# Editing a minibinder against an Aha1-like protein

The starting design is an 88-residue minibinder that lays its N-terminal loop across the target and supports it with helices 3 and 4. The target is the Activator of Hsp90 ATPase homolog 1-like protein from Reichenbachiella. Nothing here has been tested at the bench: structures and effects on binding are all computed.

Target sequence: MNTRPFAAEKISQTASFIIDENITLVFPLFDAFEERKWEPSWNPKLIYPETEVIEVGTTFSIDGDNKEPSCLWRVIQFDPASYFIQYFVSTRHRDWTISVKCESEAENTQTKVSVTYTFIGLTPEGNELNRTHINQMYQQDLQDWKQAIDNYLFAS

Starting design: PGAYAGVYTPEELREARLELYRILDENGRLGRLLELIRRGKDSFALYRLIQAAYPDVSPVEFRRFKNAYRGATEEEFQEVLAEYRRRQ

In silico complex, binder last:
């Protein structure tokens, strides 16, 4: 017998950063299709609906790599009035959610962006991939995201 | 958002860096990568540099190179450059 009972592992991490811009200009940048403006490696392929609209149920794919050749993405929460969006991502070995919450600060001159990834492994490989992904991604507390967004806003 | 969409071992990242150096060196643009590292330029500056040397780069291929480049220092650049030159 070469099996042990599989135990799905749940891990999560949050990082926050400040963008020196009004929340109404910052929050839309976390729309899946708007992300292309500040991240050139981002290439969502829309599945539903027929136009690039963000709503609960908007579904797209991201080309993967040799380890995970396809990733299905879906918007599962979208509340623009509270500046919140959440995506669900599914692969063969694992799934995760990405939650982005924006809060206005400094009398509407700044936006605090908080990003939470929460992973669940679906296989032993998924548990391991999740640990590596979260550690690599949060190594700089998403200062690379902040820098990319700052550069986009400056050039605009 | 999924600005980081891949998971790479340290070996995979090193091989991606060596491949990136080869592509840029063959186009005479390796020194420009060092300039980007020194300046802290964003993903679009890196993309334009790579695209100039490799016009058909796909988003997936660019993501691999971007993740290999991510957080690179001048010290790391010189270390990997020495390895690249030994393979010549």
């Amino acid at each position: 017998m070469n099996t042990r009972p599989f135990a799905a592992e749940k891990i999560s991490q949050t990082a926050s950063f400040i963008i020196d811009e009004n929340i109404t200009l910052v929050f839309p940048l976390f729309d899946a299709f708007e992300e292309r403006k500040w991240e050139p490696s981002w290439n969502p392929k829309l599945i539903y609906p027929e136009t690039e609209v963000i709503e609960v149920g908007t579904t797209f794919s991201i080309d993967g790599d040799n380890k995970e050749p396809s990733c299905l993405w879906r918007v599962i929460q979208f509340d623009p009035a509270s500046y919140f969006i959440q995506y669900f991502v599914s692969t063969r070995h694992r799934d995760w959610t990405i939650s982005v919450k924006c809060e206005s600060e400094a009398e509407n001159t700044q936006t605090k962006v908080s990003v939470t990834y929460t992973f669940i492994g679906l296989t032993p490989e998924g548990n391991e991939l999740n640990r590596t992904h979260i550690n690599q991604m949060y190594q700089q507390d998403l200062q690379d995201w902040k820098q990319a967004i700052d550069n986009y806003l400056f050039a605009s | 958002p999924g600005a980081y969409a891949g998971v790479y071992t340290p070996e995979e990242l090193r091989e991606a860096r060596l491949e990136l150096y080869r592509i840029l060196d063959e186009n005479g643009r390796l020194g420009r990568l060092l300039e980007l590292i020194r300046r802290g330029k964003d993903s679009f500056a890196l993309y334009r540099l790579i695209q100039a040397a490799y016009p058909d780069v796909s988003p997936v291929e660019f993501r691999r190179f971007k993740n290999a480049y991510r957080g690179a220092t001048e010290e790391e650049f010189q270390e990997v450059l020495a390895e690249y030159r030994r393979r010549q």

The binder's Pro1 sits among the target's aromatic Phe30, Tyr87 and Trp145, and the loop continues past the target's His133 and Gln136. Helix 3 covers the target's Pro40, while helix 4 forms salt bridges with its Glu39 and Asp144. Each design edits the template, meaning the current leader, and is compared with it.

## Design 1: V7Q and D42L

Quick sanity check on V7Q with D42L: gain, loss, or wash?

Result: A large predicted loss, with no reliable binding pose. In the template, the binder's loop residue Val7 nestles against the target's Leu129, Thr132 and His133, while Asp42, in another loop, only grazes the target's Asn151. Polar glutamine may suit the valine's niche poorly, but either edit could be responsible.

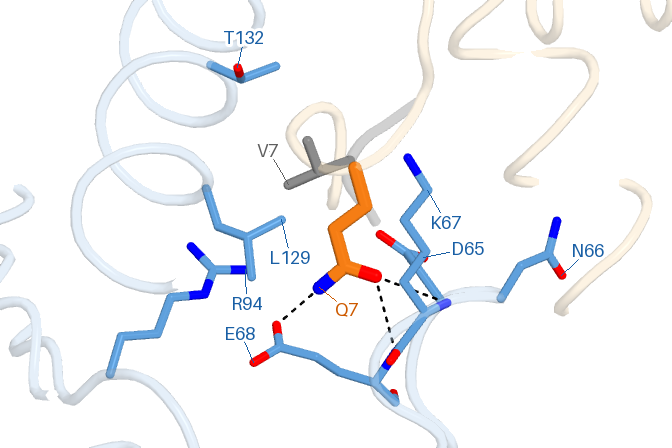
V7Q near the target's Lys67, Leu129 and Thr132, with the old side chain gray, the new one orange and target residues blue. These views use one predicted model apiece and draw its polar contacts as dashes; the text follows the consensus of the predictions, so the two can differ.

## Design 2: G6R and R70V

Do G6R and R70V compromise recognition of the target?

Result: Yes, predicted recognition suffers badly, and the binder cannot be placed with confidence. The binder's Gly6 lies in the loop, skimming the target's Asp65 and Gln136. Its Arg70, on helix 4, bridges to the target's Asp144 and hydrogen-bonds to the backbone of Gln136 and Met137. Valine can do neither job, though the bulky new Arg6 may also contribute.

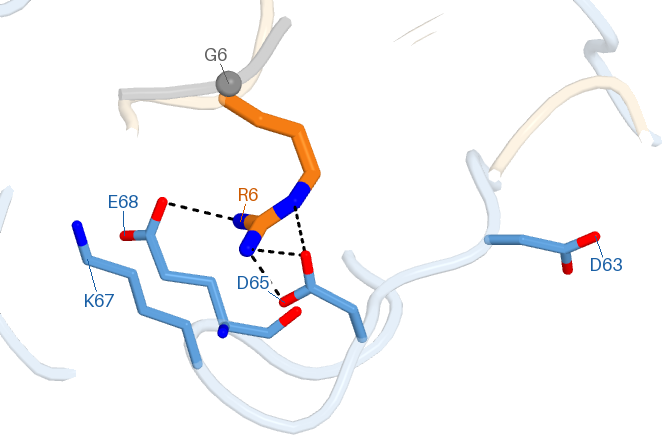
G6R beside the target's Asp63, Asp65, Lys67 and Glu68.

## Design 3: A5V

Does A5V do anything to binding at all?

Result: Yes, it strengthens predicted binding, and this becomes the template. The binder's loop residue Ala5 has no consistent partner, whereas valine reaches the target's Met137, plausibly burying more greasy surface. The loop also readjusts: Pro1 gains the target's Ile98, Ala3 leaves its Trp38, and Tyr4 gives up its Gln136.

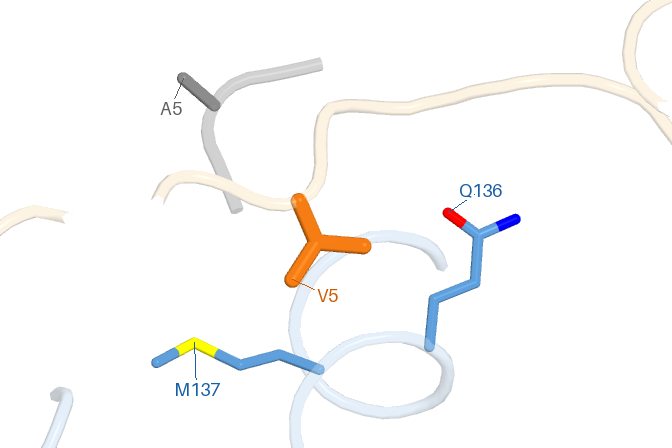
A5V near the target's Gln136 and Met137, with the old binder overlaid on the new pose.

## Design 4: R70S

Quick check on R70S: gain, loss, or wash?

Result: A predicted loss. On the binder's helix 4, serine merely brushes the target's Gln140. Short and uncharged, it forfeits the salt bridge to Asp144 and the hydrogen bonds to Gln136 and Met137, which likely explains the drop.

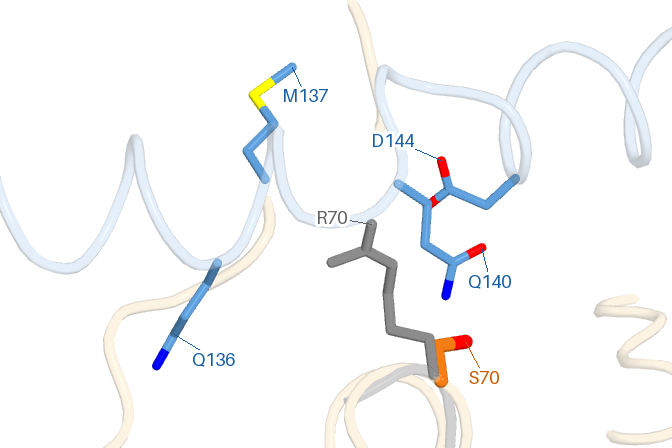
R70S with the target's Gln136, Met137, Gln140 and Asp144.

## Design 5: Y47E and F62L

Do Y47E and F62L compromise recognition?

Result: Yes, severely, according to the prediction. The binder's Tyr47 (helix 3) and Phe62 (helix 4) both rest against the target's Pro40. Glu47 still reaches it, but Leu62 keeps only the neighboring Ser41. Aromatic faces pair well with proline rings, so losing both is a plausible cause, though their shares are unknown.

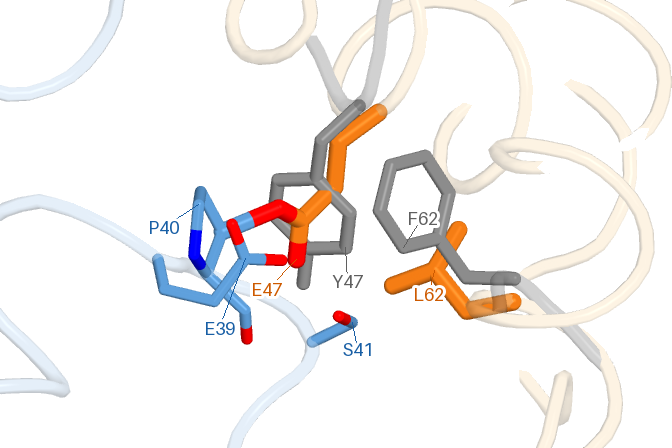
Y47E and F62L around the target's Glu39, Pro40 and Ser41.

## Design 6: F44M

Does F44M do anything to binding?

Result: Not really, it's predicted to be neutral, and the template stays. On the binder's helix 3, methionine keeps phenylalanine's contact with the target's Pro40 and also touches Trp38. A flexible hydrophobic chain seems an adequate substitute here.

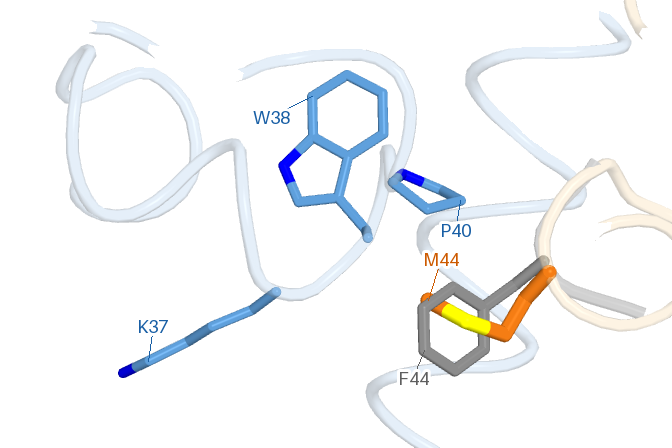
F44M next to the target's Lys37, Trp38 and Pro40.

## Design 7: G2M and G40N

G2M with G40N: gain, loss, or wash?

Result: A wash in the model. The binder's Met2 retains glycine's backbone hydrogen bond to the target's Glu35 and extends among its Trp42, Trp73, Tyr87, Ile98 and Trp145, while Pro1 loses Ile98. In another binder loop, Asn40 turns a glancing contact with the target's Gln147 into a backbone hydrogen bond. The added contacts bring no net benefit, and the pair is dropped.

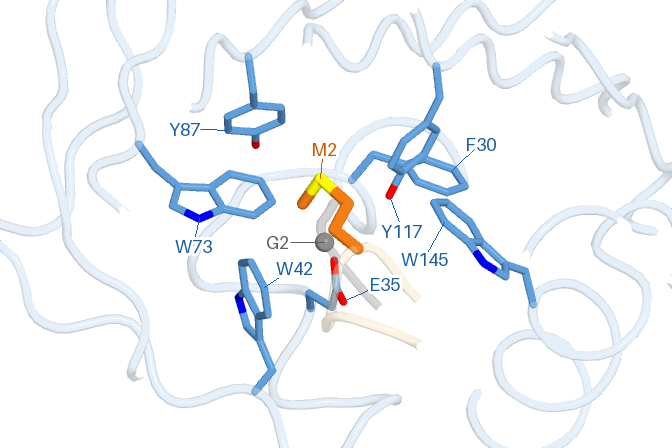
G2M among the target's Glu35, Trp42, Trp73, Tyr87 and Trp145.

## Design 8: S43G

Does S43G compromise recognition?

Result: No, predicted recognition is about the same, so the template stands. The binder's Ser43, on helix 3, only skims the target's Glu39 and Pro40, and glycine still skims Pro40. Despite small contact shifts in the N-terminal loop, the hydroxyl appears dispensable.

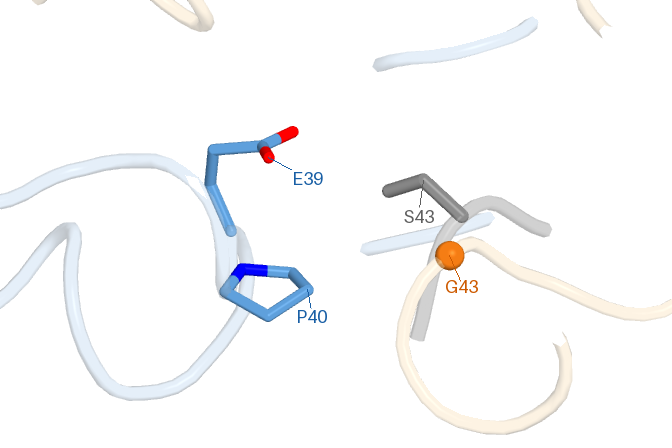
S43G near the target's Glu39 and Pro40.

## Design 9: G6Q and K66Y

Do G6Q and K66Y do anything to binding?

Result: Yes, they weaken predicted binding. The binder's Gln6 now leans on the target's Asp65, and Tyr4 and Arg63 pick up contacts. On helix 4, however, Tyr66 cannot reproduce lysine's salt bridge to the target's Glu39. That lost charge pair is a natural suspect, but both designs that replace Gly6 fare worse, so the loop may also need glycine's flexibility.

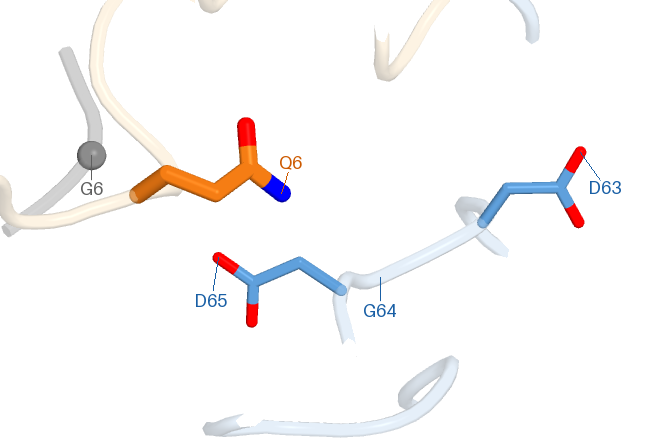
G6Q alongside the target's Asp63, Gly64 and Asp65.

## Design 10: R70E

Quick sanity check on R70E: gain, loss, or wash?

Result: A computed loss. The binder's helix 4 gives up arginine's hydrogen bonds and now presents a negative charge to the target's Asp144. Since neutral serine also falls short, the missing arginine interactions may matter more than the repulsion.

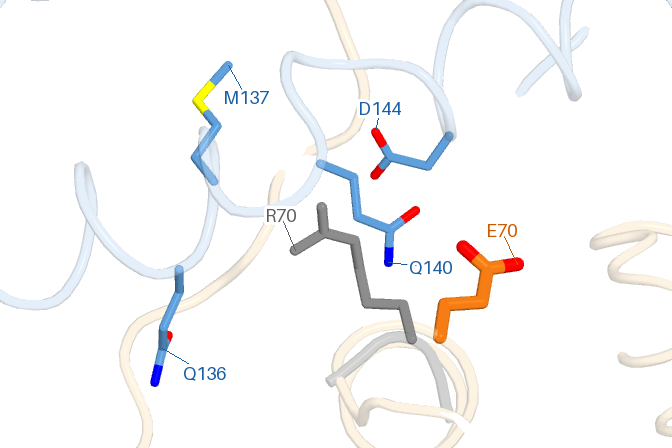
R70E facing the target's Gln136, Met137, Gln140 and Asp144.

## Design 11: G71L

Does G71L compromise recognition?

Result: No, predicted recognition improves, making this the new template. The binder's Gly71, on helix 4, makes no lasting contact, while leucine lies against the target's Gln136 and Gln139. Glutamine's methylene groups offer some nonpolar surface, and leucine also favors helices more than glycine does. Either could help.

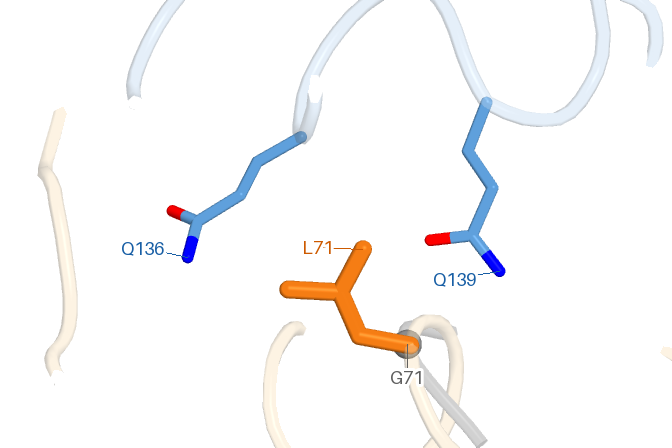
G71L with the target's Gln136 and Gln139.

## Design 12: Y8N and L13F

Do Y8N and L13F do anything to binding?

Result: Yes, they sharply weaken predicted binding. The binder's loop keeps its backbone hydrogen bond from position 8 to the target's Gln136, and Phe13 on helix 1 touches that glutamine more fully than leucine does. These contacts don't explain the drop; the pair may disturb the binder's own packing.

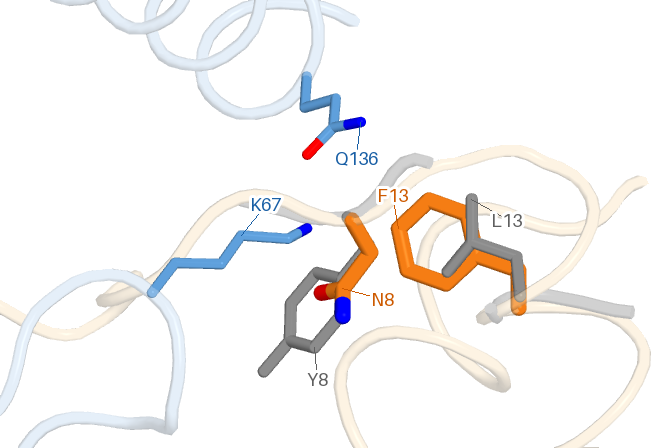
Y8N and L13F near the target's Lys67 and Gln136.

## Design 13: A3N

A3N: gain, loss, or wash?

Result: A predicted wash, and it is not kept. In the binder's loop, Asn3 preserves the backbone hydrogen bond to the target's Glu35 and the contacts with Glu39 and Trp145. Both it and the binder's Phe44 lose the target's Trp38, apparently at little cost.

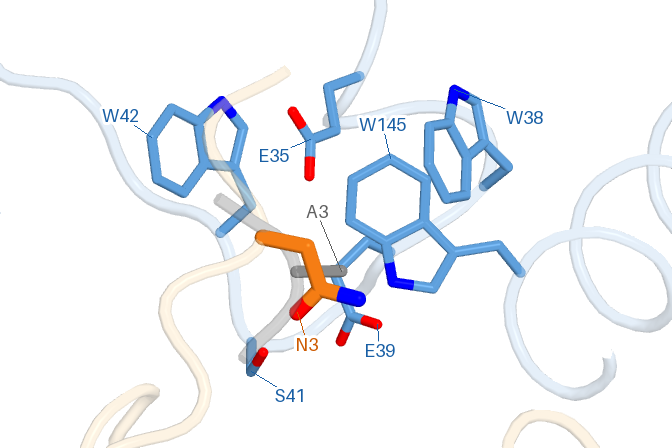
A3N among the target's Glu35, Trp38, Glu39 and Trp145.

## Design 14: R63A

Does R63A compromise recognition?

Result: No, modelled recognition is essentially unaffected, and the template is unchanged. The binder's Arg63, on helix 4, hydrogen-bonds to the backbone of the target's Ser41 and Asp63, whereas alanine just grazes Ser41. Those bonds may be worth little more than the bonds to water they replace.

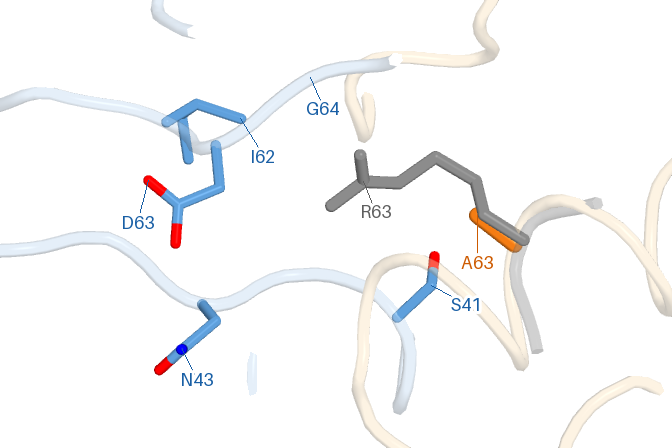
R63A near the target's Ser41, Asn43 and Asp63.

## Design 15: G2I

Does G2I do anything to binding?

Result: Yes, it weakens predicted binding. The binder's loop keeps its backbone bond to the target's Glu35, and Ile2 adds contacts with Glu35, Trp42 and Trp145. Flexible methionine is tolerated here alongside G40N, so isoleucine's branching close to the backbone may be the awkward feature.

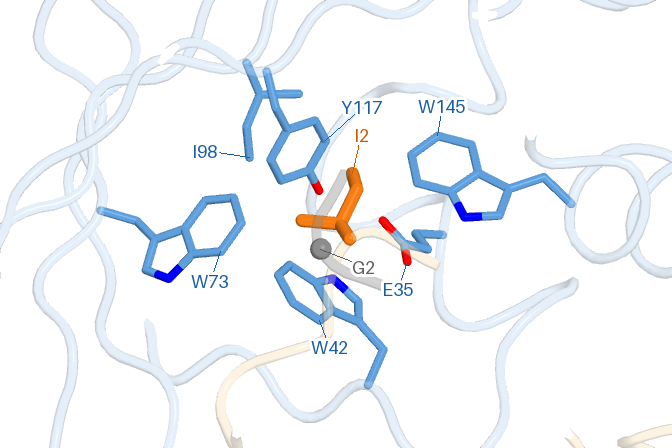
G2I beside the target's Glu35, Trp42 and Trp145.

## Design 16: F44M and Y54R

Quick check on F44M with Y54R: gain, loss, or wash?

Result: A predicted gain, and both edits join the template. On the binder's helix 3, Met44 holds the target's Pro40 but loses Trp38. Binder loop position 54 has no regular target contact as either tyrosine or arginine, so the contacts don't explain the gain. F44M alone is neutral on an earlier template, which hints at Y54R or the combination, but Y54R is never tried alone.

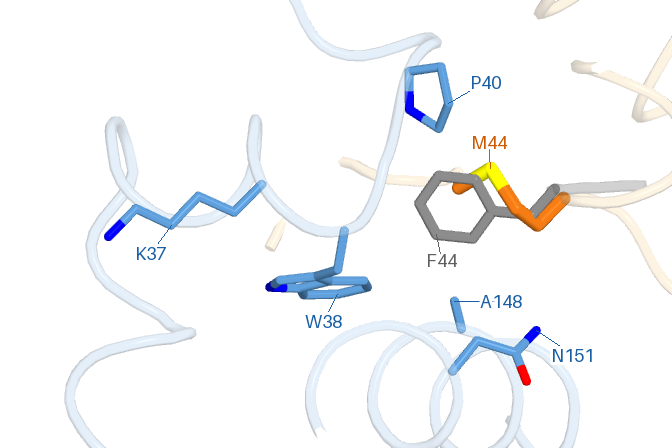
F44M near the target's Lys37, Trp38 and Pro40.

## The best design

Design 16 is the overall best, carrying A5V, F44M, Y54R and G71L. It is predicted to bind far better than the start, with a confidently modelled interface. Its Val5 now lies against the target's Trp42 and Ile62, and its Tyr4 hydrogen-bonds to the target's Asp144.

Final sequence: PGAYVGVYTPEELREARLELYRILDENGRLGRLLELIRRGKDSMALYRLIQAARPDVSPVEFRRFKNAYRLATEEEFQEVLAEYRRRQ

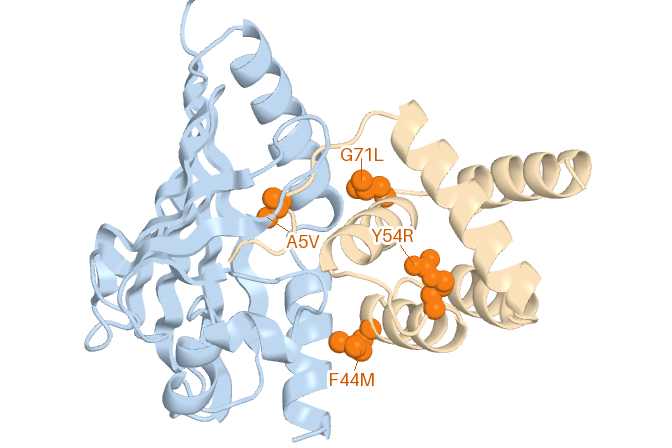
The final complex, with the target pale blue, the binder pale orange and side chains that differ from the start as orange spheres.

## What this target wants

The predictions favor an N-terminal loop that seats Pro1 against the target's aromatics and uses backbone hydrogen bonds to reach its Glu35, Lys67, His133 and Gln136. Along that loop, they favor valine over alanine at position 5 and glycine over isoleucine at position 2.

On the binder's helix 4, they favor Arg70 opposite the target's Asp144, where serine and glutamate both fall short, and Leu71 against its Gln136 and Gln139. Around the target's Pro40, the favored arrangement is aromatic Tyr47 and Phe62 with hydrophobic methionine or phenylalanine at binder position 44.

Evidence from paired edits is less certain, but it argues against disturbing those aromatics, the flexible Gly6, the nonpolar Val7, Tyr8 and Leu13, or the Lys66 that pairs with the target's Glu39. Binder positions 3, 43 and 63 tolerate the substitutions tried, and extra contacts alone do not guarantee better predicted binding.